The target was an archaeal pentapeptide repeat-containing protein, or possibly one domain of it. Its binding site consisted mostly of loops, with a helix alongside.

Target sequence: MLVSDEGATAGTEAESEDDSEGPKDWSFTSHVGADLRGIDLSGANLRRAVFDGADLEGADLSGADLRKASFKRANLMKAAFDDADMRGASFVKARMNLSNFQRCRLDGADLRGIRGRYAIWRDANWWEATMDDSLRNALGKKWPQK

Starting minibinder, 89 residues: QMEKDLKSLIKNLSEKDKKEFSKLYKEKLDELSKKLKGKSKKEKRELFFEWNKEIDSISLDFPPENGKYSKFMVVDDDEIDEAIESINN

Modelled complex:
Amino acid sequence: MLVSDEGATAGTEAESEDDSEGPKDWSFTSHVGADLRGIDLSGANLRRAVFDGADLEGADLSGADLRKASFKRANLMKAAFDDADMRGASFVKARMNLSNFQRCRLDGADLRGIRGRYAIWRDANWWEATMDDSLRNALGKKWPQK
Amino acid sequence: QMEKDLKSLIKNLSEKDKKEFSKLYKEKLDELSKKLKGKSKKEKRELFFEWNKEIDSISLDFPPENGKYSKFMVVDDDEIDEAIESINN
């Protein structure tokens, strides 16, 4: 499941516990269709990473740098994006039910075609994103832009 | 609350599909209601997530007539627990 950090072996068992040495850097990487359920990518650098079609159910992406990353058609149900920087990211046709977008940055993000029943948007700047009219109307009623 | 969710999901379906999907939705909601008895707040949220995942999967079998998917249920975190409690009323 885990990718990128060749130090997964850490030869020396530097990662003897689930405690990571620091945020992962998966910038510019591709994980198309990968099984990444429940992965901890909190605080990670994911700029321009591609997760199209990946299964990220329950993943922790809180505080991550997701600028211009792609999650087209990804499974992001119950994923945490709170405090993430998602500027320019694509989520076209992603499944995002019960995901958490609190306080995230969405400038230029593409949210067209998402399925996001029961997603949480408090304090996110959703008005800066592209999305279907039905979602925009629902968000405008619940959380007026600031 | 669950009535609003159902209305949103069926809005753009054919009349036949509205009837069939509503039946499946209510059946799954009843199953969820039974599972929620005696559960902790955390357990209830996990059950609600699994139910939501199942409803989403079922909905893919009922394509909207005009190609336009239903409205989203947009909530605050606190409102998730309120929705769950409304199921066992």
């Amino acid at each position: 499941m885990l990718v990128s950090d060749e130090g997964a072996t850490a030869g020396t068992e530097a990662e003897s516990e689930d405690d990571s040495e620091g945020p992962k850097d998966w910038s510019f990487t591709s994980h198309v269709g990968a099984d990444l359920r429940g992965i901890d990518l909190s605080g990670a650098n994911l700029r321009r990473a591609v997760f199209d079609g990946a299964d990220l159910e329950g993943a922790d992406l809180s505080g991550a740098d997701l600028r211009k990353a792609s999650f087209k058609r990804a499974n992001l149900m119950k994923a945490a994006f709170d405090d993430a920087d998602m500027r320019g990211a694509s989520f076209v046709k992603a499944r995002m039910n019960l995901s958490n977008f609190q306080r995230c940055r969405l400038d230029g993000a593409d949210l067209r075609g998402i399925r996001g029943r029961y997603a949480i948007w408090r304090d996110a700047n959703w008005w800066e994103a592209t999305m279907d009219d039905s979602l925009r109307n629902a968000l405008g009623k619940k959380w007026p832009q600031k | 609350q669950m009535e609003k969710d159902l209305k949103s999901l069926i809005k753009n379906l054919s009349e036949k599909d509205k009837k069939e999907f509503s039946k499946l939705y209510k059946e799954k909601l009843d199953e969820l209601s039974k599972k929620l008895k005696g559960k902790s707040k955390k357990e209830k949220r996990e059950l609600f997530f699994e139910w939501n995942k199942e409803i989403d999967s079922i909905s893919l079998d009922f394509p909207p007539e005009n190609g336009k998917y239903s409205k989203f249920m947009v909530v605050d975190d606190d409102e998730i627990d309120e929705a769950i409690e409304s199921i066992n009323n």

The target's loops presented basic residues (K78, R95, R115, R117, R122) among the largely nonpolar M77, L98 and Y118, while its helix supplied L135, A138, L139 and K142. The binder met them mainly through helix 3 and the following loop. All structures and changes in binding described here were predicted rather than measured.

The first step was D56->H in binder helix 3, where the aspartate formed salt bridges with target R95 and R115. Following this mutation, the binder was predicted to bind far less tightly than the start, which remained the running best. No reliable pose emerged. A mostly neutral histidine probably could not replace a carboxylate shared by two arginines.

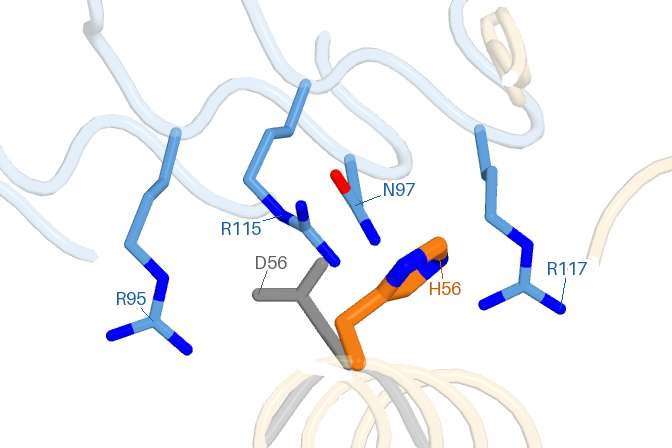
D56->H overlaid on the earlier pose, with the old side chain gray, the new one orange and target R95, N97, R115 and R117 blue. These views use one predicted model apiece and draw its polar contacts as dashes; the text follows the consensus of the predictions, so the two can differ.

Step two paired W51->F in helix 3 with M73->I in the loop. W51 grazed target R117, while M73 lay against target Y118 and shared a backbone hydrogen bond with it. In predicted binding, the pair roughly matched the running best and was not kept. F51 made no lasting contact, and I73 retained both Y118 interactions while reaching R117. A backbone bond can plausibly survive such a side-chain swap.

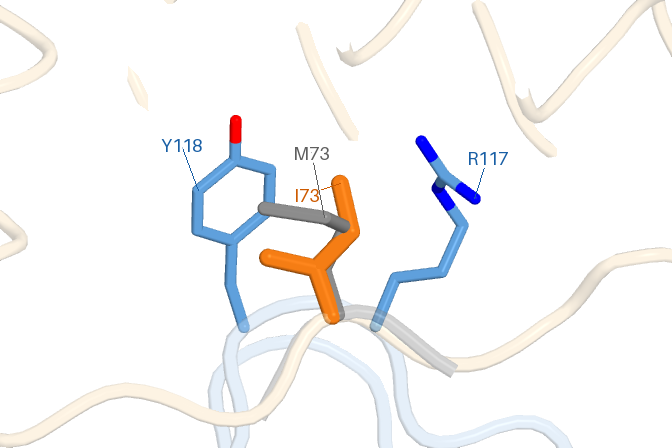
M73->I beside target R117 and Y118.

Next came K71->G, at a loop lysine that only brushed target S134. Computed affinity rose greatly, making this the running best. G71 itself hardly met target R117, but binder N52 gained hydrogen bonds to that arginine and I55 settled against it, while N52 and F72 gave up some packing. Glycine may have allowed a backbone shape that seated the binder better.

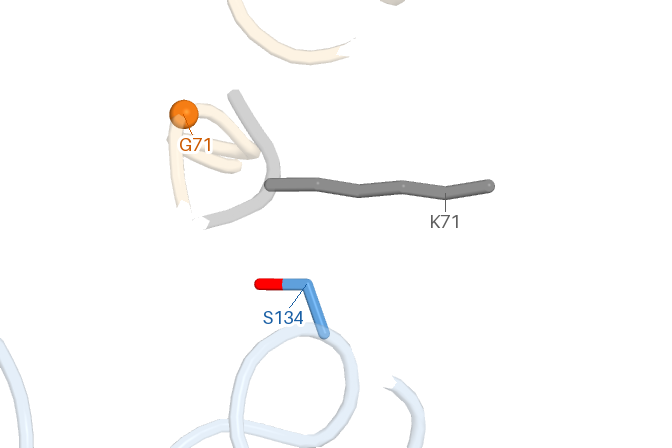
K71->G near target S134.

I55->D changed the helix 3 isoleucine now resting on target R117. With it, the binder was expected to bind far less avidly, and the mutation was dropped. The complex could not be modelled with confidence. Although aspartate can pair with arginine, this position seemed to need nonpolar packing.

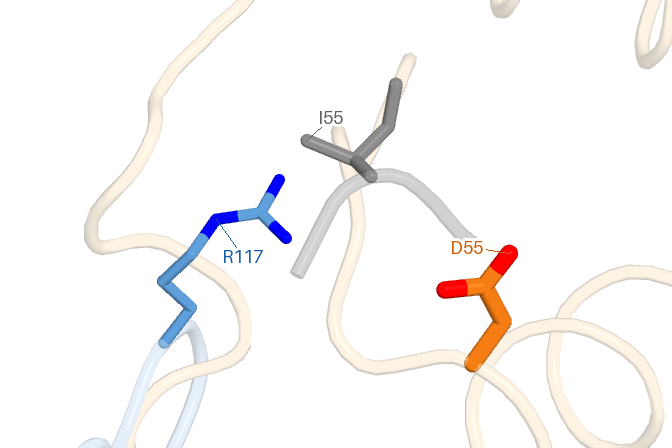
I55->D overlaid on the earlier pose, with target R117.

Step five combined D5->M in helix 1 with F48->I in helix 3. D5 formed a salt bridge with target R117 and touched Y118, while F48 lay against target L98 and Y118. Modelled binding became much weaker, with no dependable pose, and neither was kept. Losing the charge, the ring or both could have been responsible.

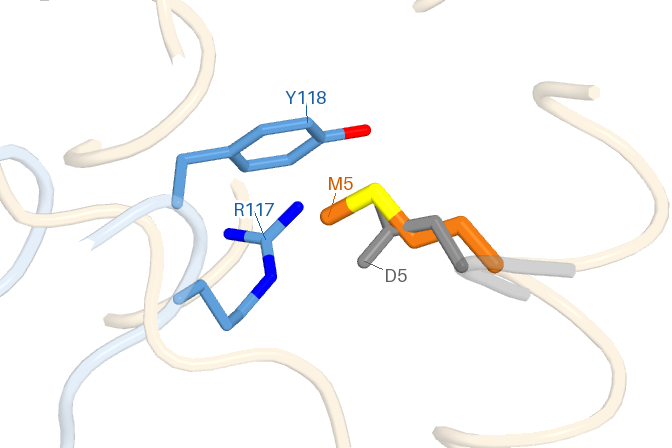
D5->M overlaid on the earlier pose, with target R117 and Y118.

V74->R replaced a loop valine nestled among target A138, L139, K142 and W143. This binder was predicted to hold the target far less tightly and was set aside. Its placement was uncertain, but a long cation was probably a poor fit for a largely nonpolar pocket edged by lysine.

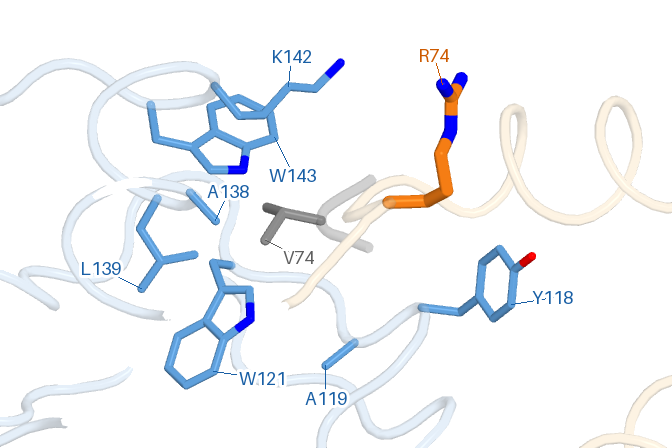
V74->R among target A138, L139, K142 and W143.

Step seven made N52->V and S57->D in helix 3. N52 hydrogen-bonded to target N97 and R117 and also touched L98, whereas S57 had no stable partner. The pair outperformed the running best in predicted binding and replaced it. V52 packed against target L98 and Y118, keeping a backbone bond to R117, and D57 formed a salt bridge with R95, although binder E46 lost its bridge to target K78. Either the nonpolar packing or the added charge pairing could explain the gain.

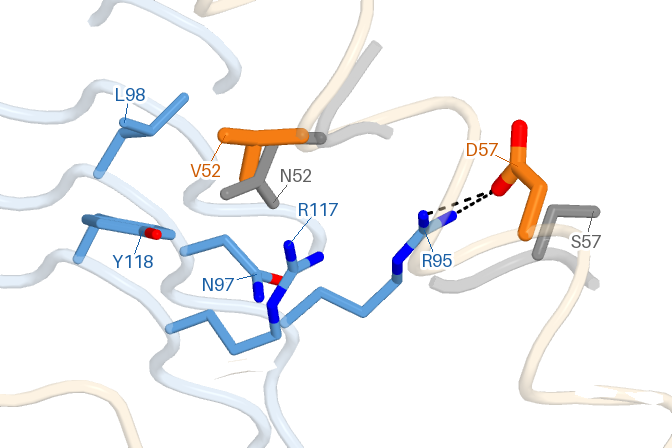
N52->V and S57->D with target R95, N97, L98, R117 and Y118.

K53->R in helix 3 came with F72->L in the loop. K53 paired with target E57 and leaned on M77, while F72 contacted target I114, G116, S134 and L135. Computed affinity was raised, and both were carried forward. R53 kept the lysine's partners, L72 lay against target S134, L135 and A138, and binder M73 reached target R117. Leucine may have suited the target's helix better, though its effect was not isolated.

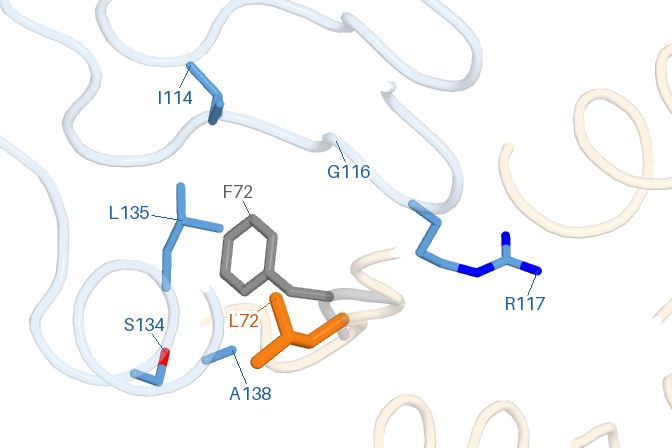
F72->L with target I114, G116, S134, L135 and A138.

L60->F in helix 3 and Y69->F in the loop altered two residues resting on target R115. With them, the binder was expected to bind much less avidly, and both were discarded. Each phenylalanine still met R115 and F60 also reached R95, while binder L72 and M73 lost touch with target A138 and R117, respectively. These contacts did not clearly explain so large a loss.

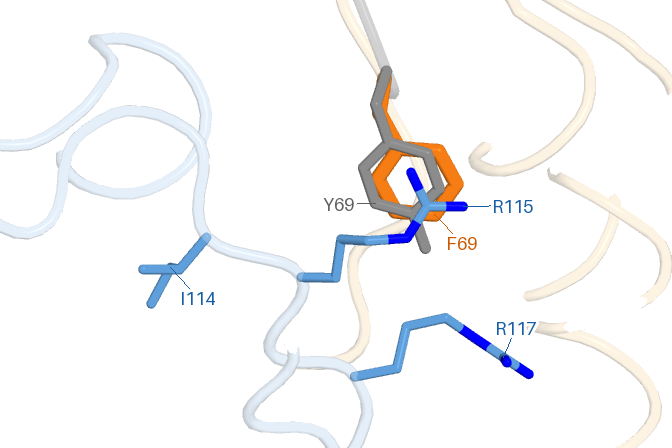
Y69->F with target I114, R115 and R117.

F48->V changed a helix 3 ring that by now leaned only on target Y118. Following it, predicted binding was far weaker, and the running best stood. No trustworthy pose was found. Valine was probably too short to reach Y118, and it also favors helices less.

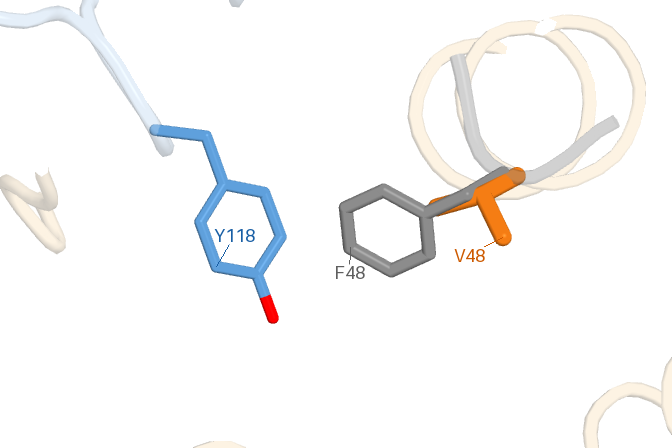
F48->V beside target Y118.

Step eleven joined M2->Q, at a helix 1 residue skimming target Y118, with F48->Y, at the ring packed against that same tyrosine. The binder was predicted to bind far less tightly and was not kept. It could not be placed reliably. The added hydroxyl may have been costly to bury, but M2->Q could also have contributed.

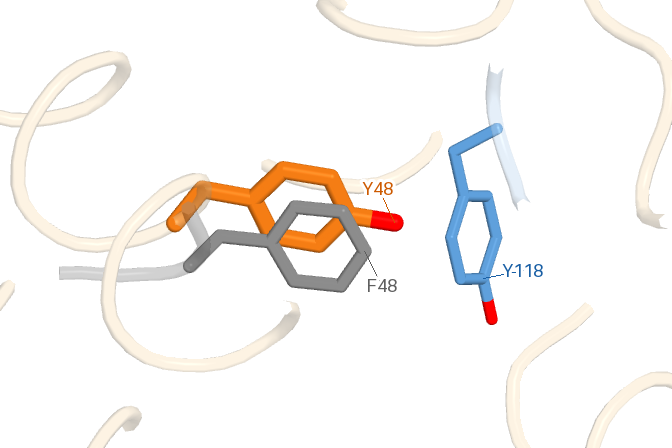
F48->Y beside target Y118.

F49->Y and D57->N both lay in helix 3, where F49 touched target K78 and L98 and D57 paired with target R95. The variant about equalled the running best in computed binding and was not adopted. Y49 kept the same neighbors, and N57 hydrogen-bonded to R95, suggesting that a neutral polar partner could serve there.

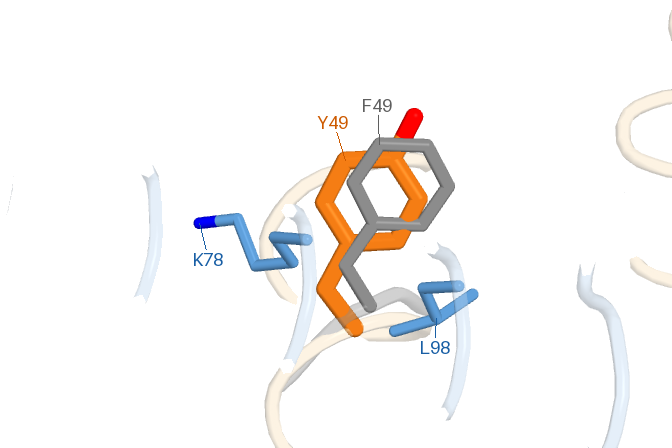
F49->Y with target K78 and L98.

Next were L60->D, at the leucine against target R115, and E79->D, at a helix 4 glutamate paired with target K142. Predicted affinity was sharply lowered, and both were rejected. D60 formed a salt bridge with R115 and D79 kept the one with K142, but binder S59 lost its hydrogen bond to R115 and the loop shed some contacts while gaining others. The new charge pair perhaps could not replace leucine's packing.

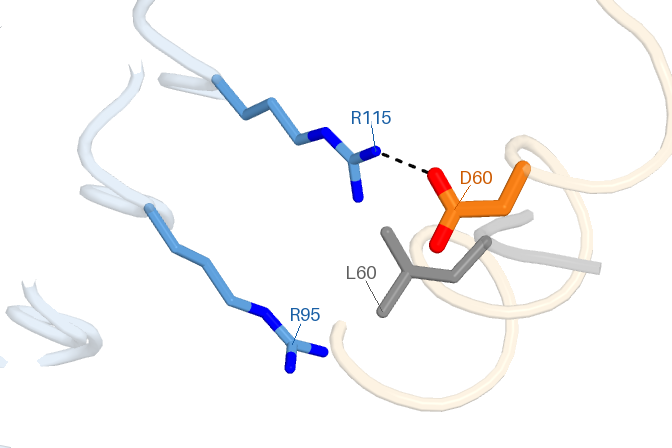
L60->D with target R95 and R115.

G71->Q and V75->I changed the loop, where G71 grazed target R117 and V75 rested on target Y118. With these, far less avid binding was expected, so neither was retained. Q71 lay against R115 and R117, and I75 stayed on Y118, but binder S59 and Y69 lost hold of R115. Removing glycine's flexibility would fit the earlier result at 71, though the bulkier isoleucine could not be ruled out.

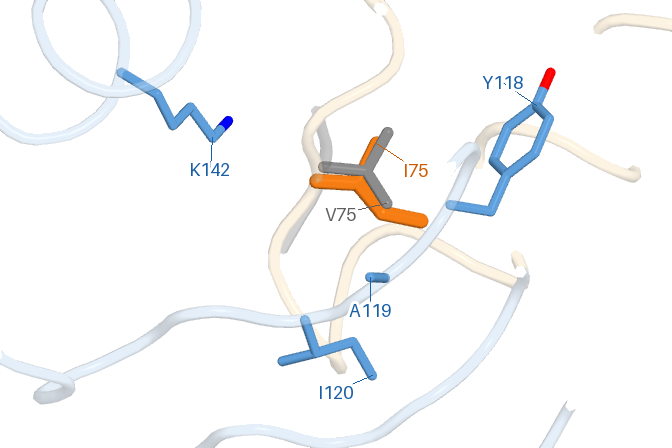
V75->I with target Y118, A119, I120 and K142.

I55->Y returned to the isoleucine packed against target R117. The modelled binder bound much more weakly, and isoleucine stayed. Y55 scarcely reached R117, and binder L60, L72 and M73 each lost packing, despite new contacts elsewhere. As with aspartate, the replacement apparently lacked isoleucine's compact nonpolar fit.

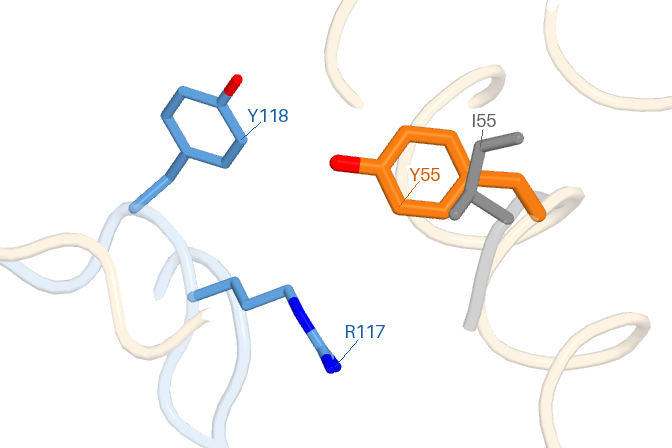
I55->Y with target R117 and Y118.

L60->S and V74->Y changed the leucine on target R115 and the valine among target A138, L139, K142 and W143. Predicted binding was far less tight, and the pair was dropped. S60 had no lasting contact, binder S59 and Y69 let go of R115, and Y74 lay against target G116, W121, L135 and A138. Serine may have been too small, tyrosine too large, or both.

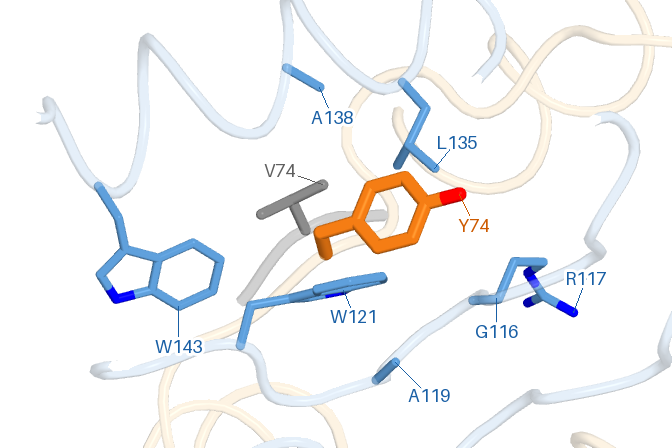
V74->Y with target G116, W121, L135, A138 and W143.

V52->K and V75->M replaced two valines touching target Y118, with V52 also against L98. The pair fell far short of the running best in computed binding and was not kept. No convincing pose was obtained. A charge on that nonpolar patch, close to several arginines, was a plausible cause, though methionine's share was unknown.

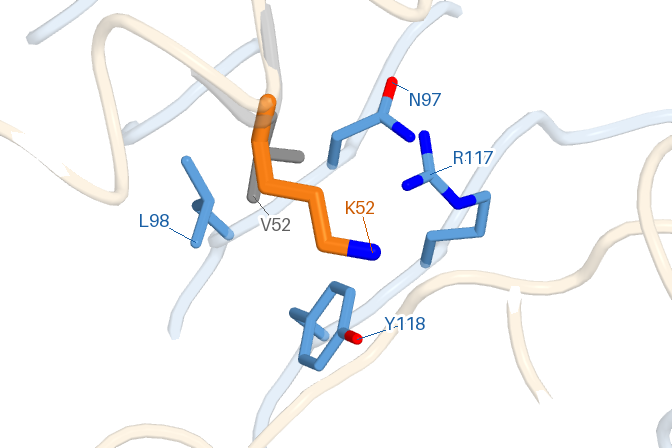
V52->K overlaid on the earlier pose, with target N97, L98, R117 and Y118.

R53->Q altered the helix 3 arginine that paired with target E57 and lay on M77. Predicted affinity was essentially neither raised nor lowered, and arginine stayed. Q53 hydrogen-bonded to E57 and still touched M77, so a long polar side chain seemed sufficient without the charge.

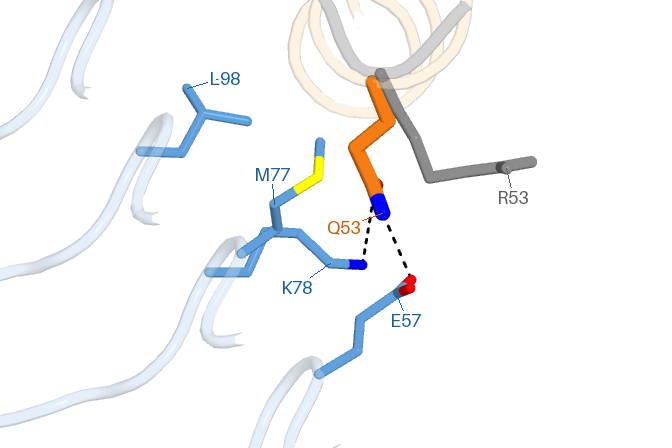
R53->Q with target E57, M77, K78 and L98.

The best design overall was that of step eight, carrying N52->V, K53->R, S57->D, K71->G and F72->L. It ranked far above the start in predicted binding, and its interface was modelled with confidence.

Final sequence: QMEKDLKSLIKNLSEKDKKEFSKLYKEKLDELSKKLKGKSKKEKRELFFEWVREIDDISLDFPPENGKYSGLMVVDDDEIDEAIESINN

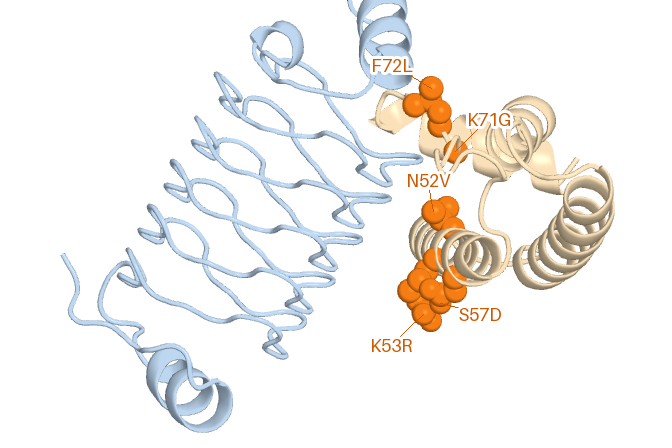
The final complex, with the target pale blue, the binder pale orange and side chains that differ from the start as orange spheres.

The predictions favored a binder that met this target's arginines with both well-placed acids and nonpolar packing. Single mutations gave the clearest support to binder D56 between target R95 and R115, I55 against target R117, the F48 ring on target Y118, the small V74 beside target L139 and W143, and glycine at binder position 71. Paired mutations gave less direct support to valine at binder position 52 and leucine at 60 and 72. There was more latitude at binder positions 53 and 57, which accepted neutral hydrogen-bonding residues, and at 49 and 73, which accepted another aromatic and another aliphatic residue, respectively. The predictions disfavored removing the acid at 56, shrinking the ring at 48, and putting charged or bulky residues at 55 or 74. A nearby target arginine was not enough reason to trade a well-packed hydrophobic side chain for an acid.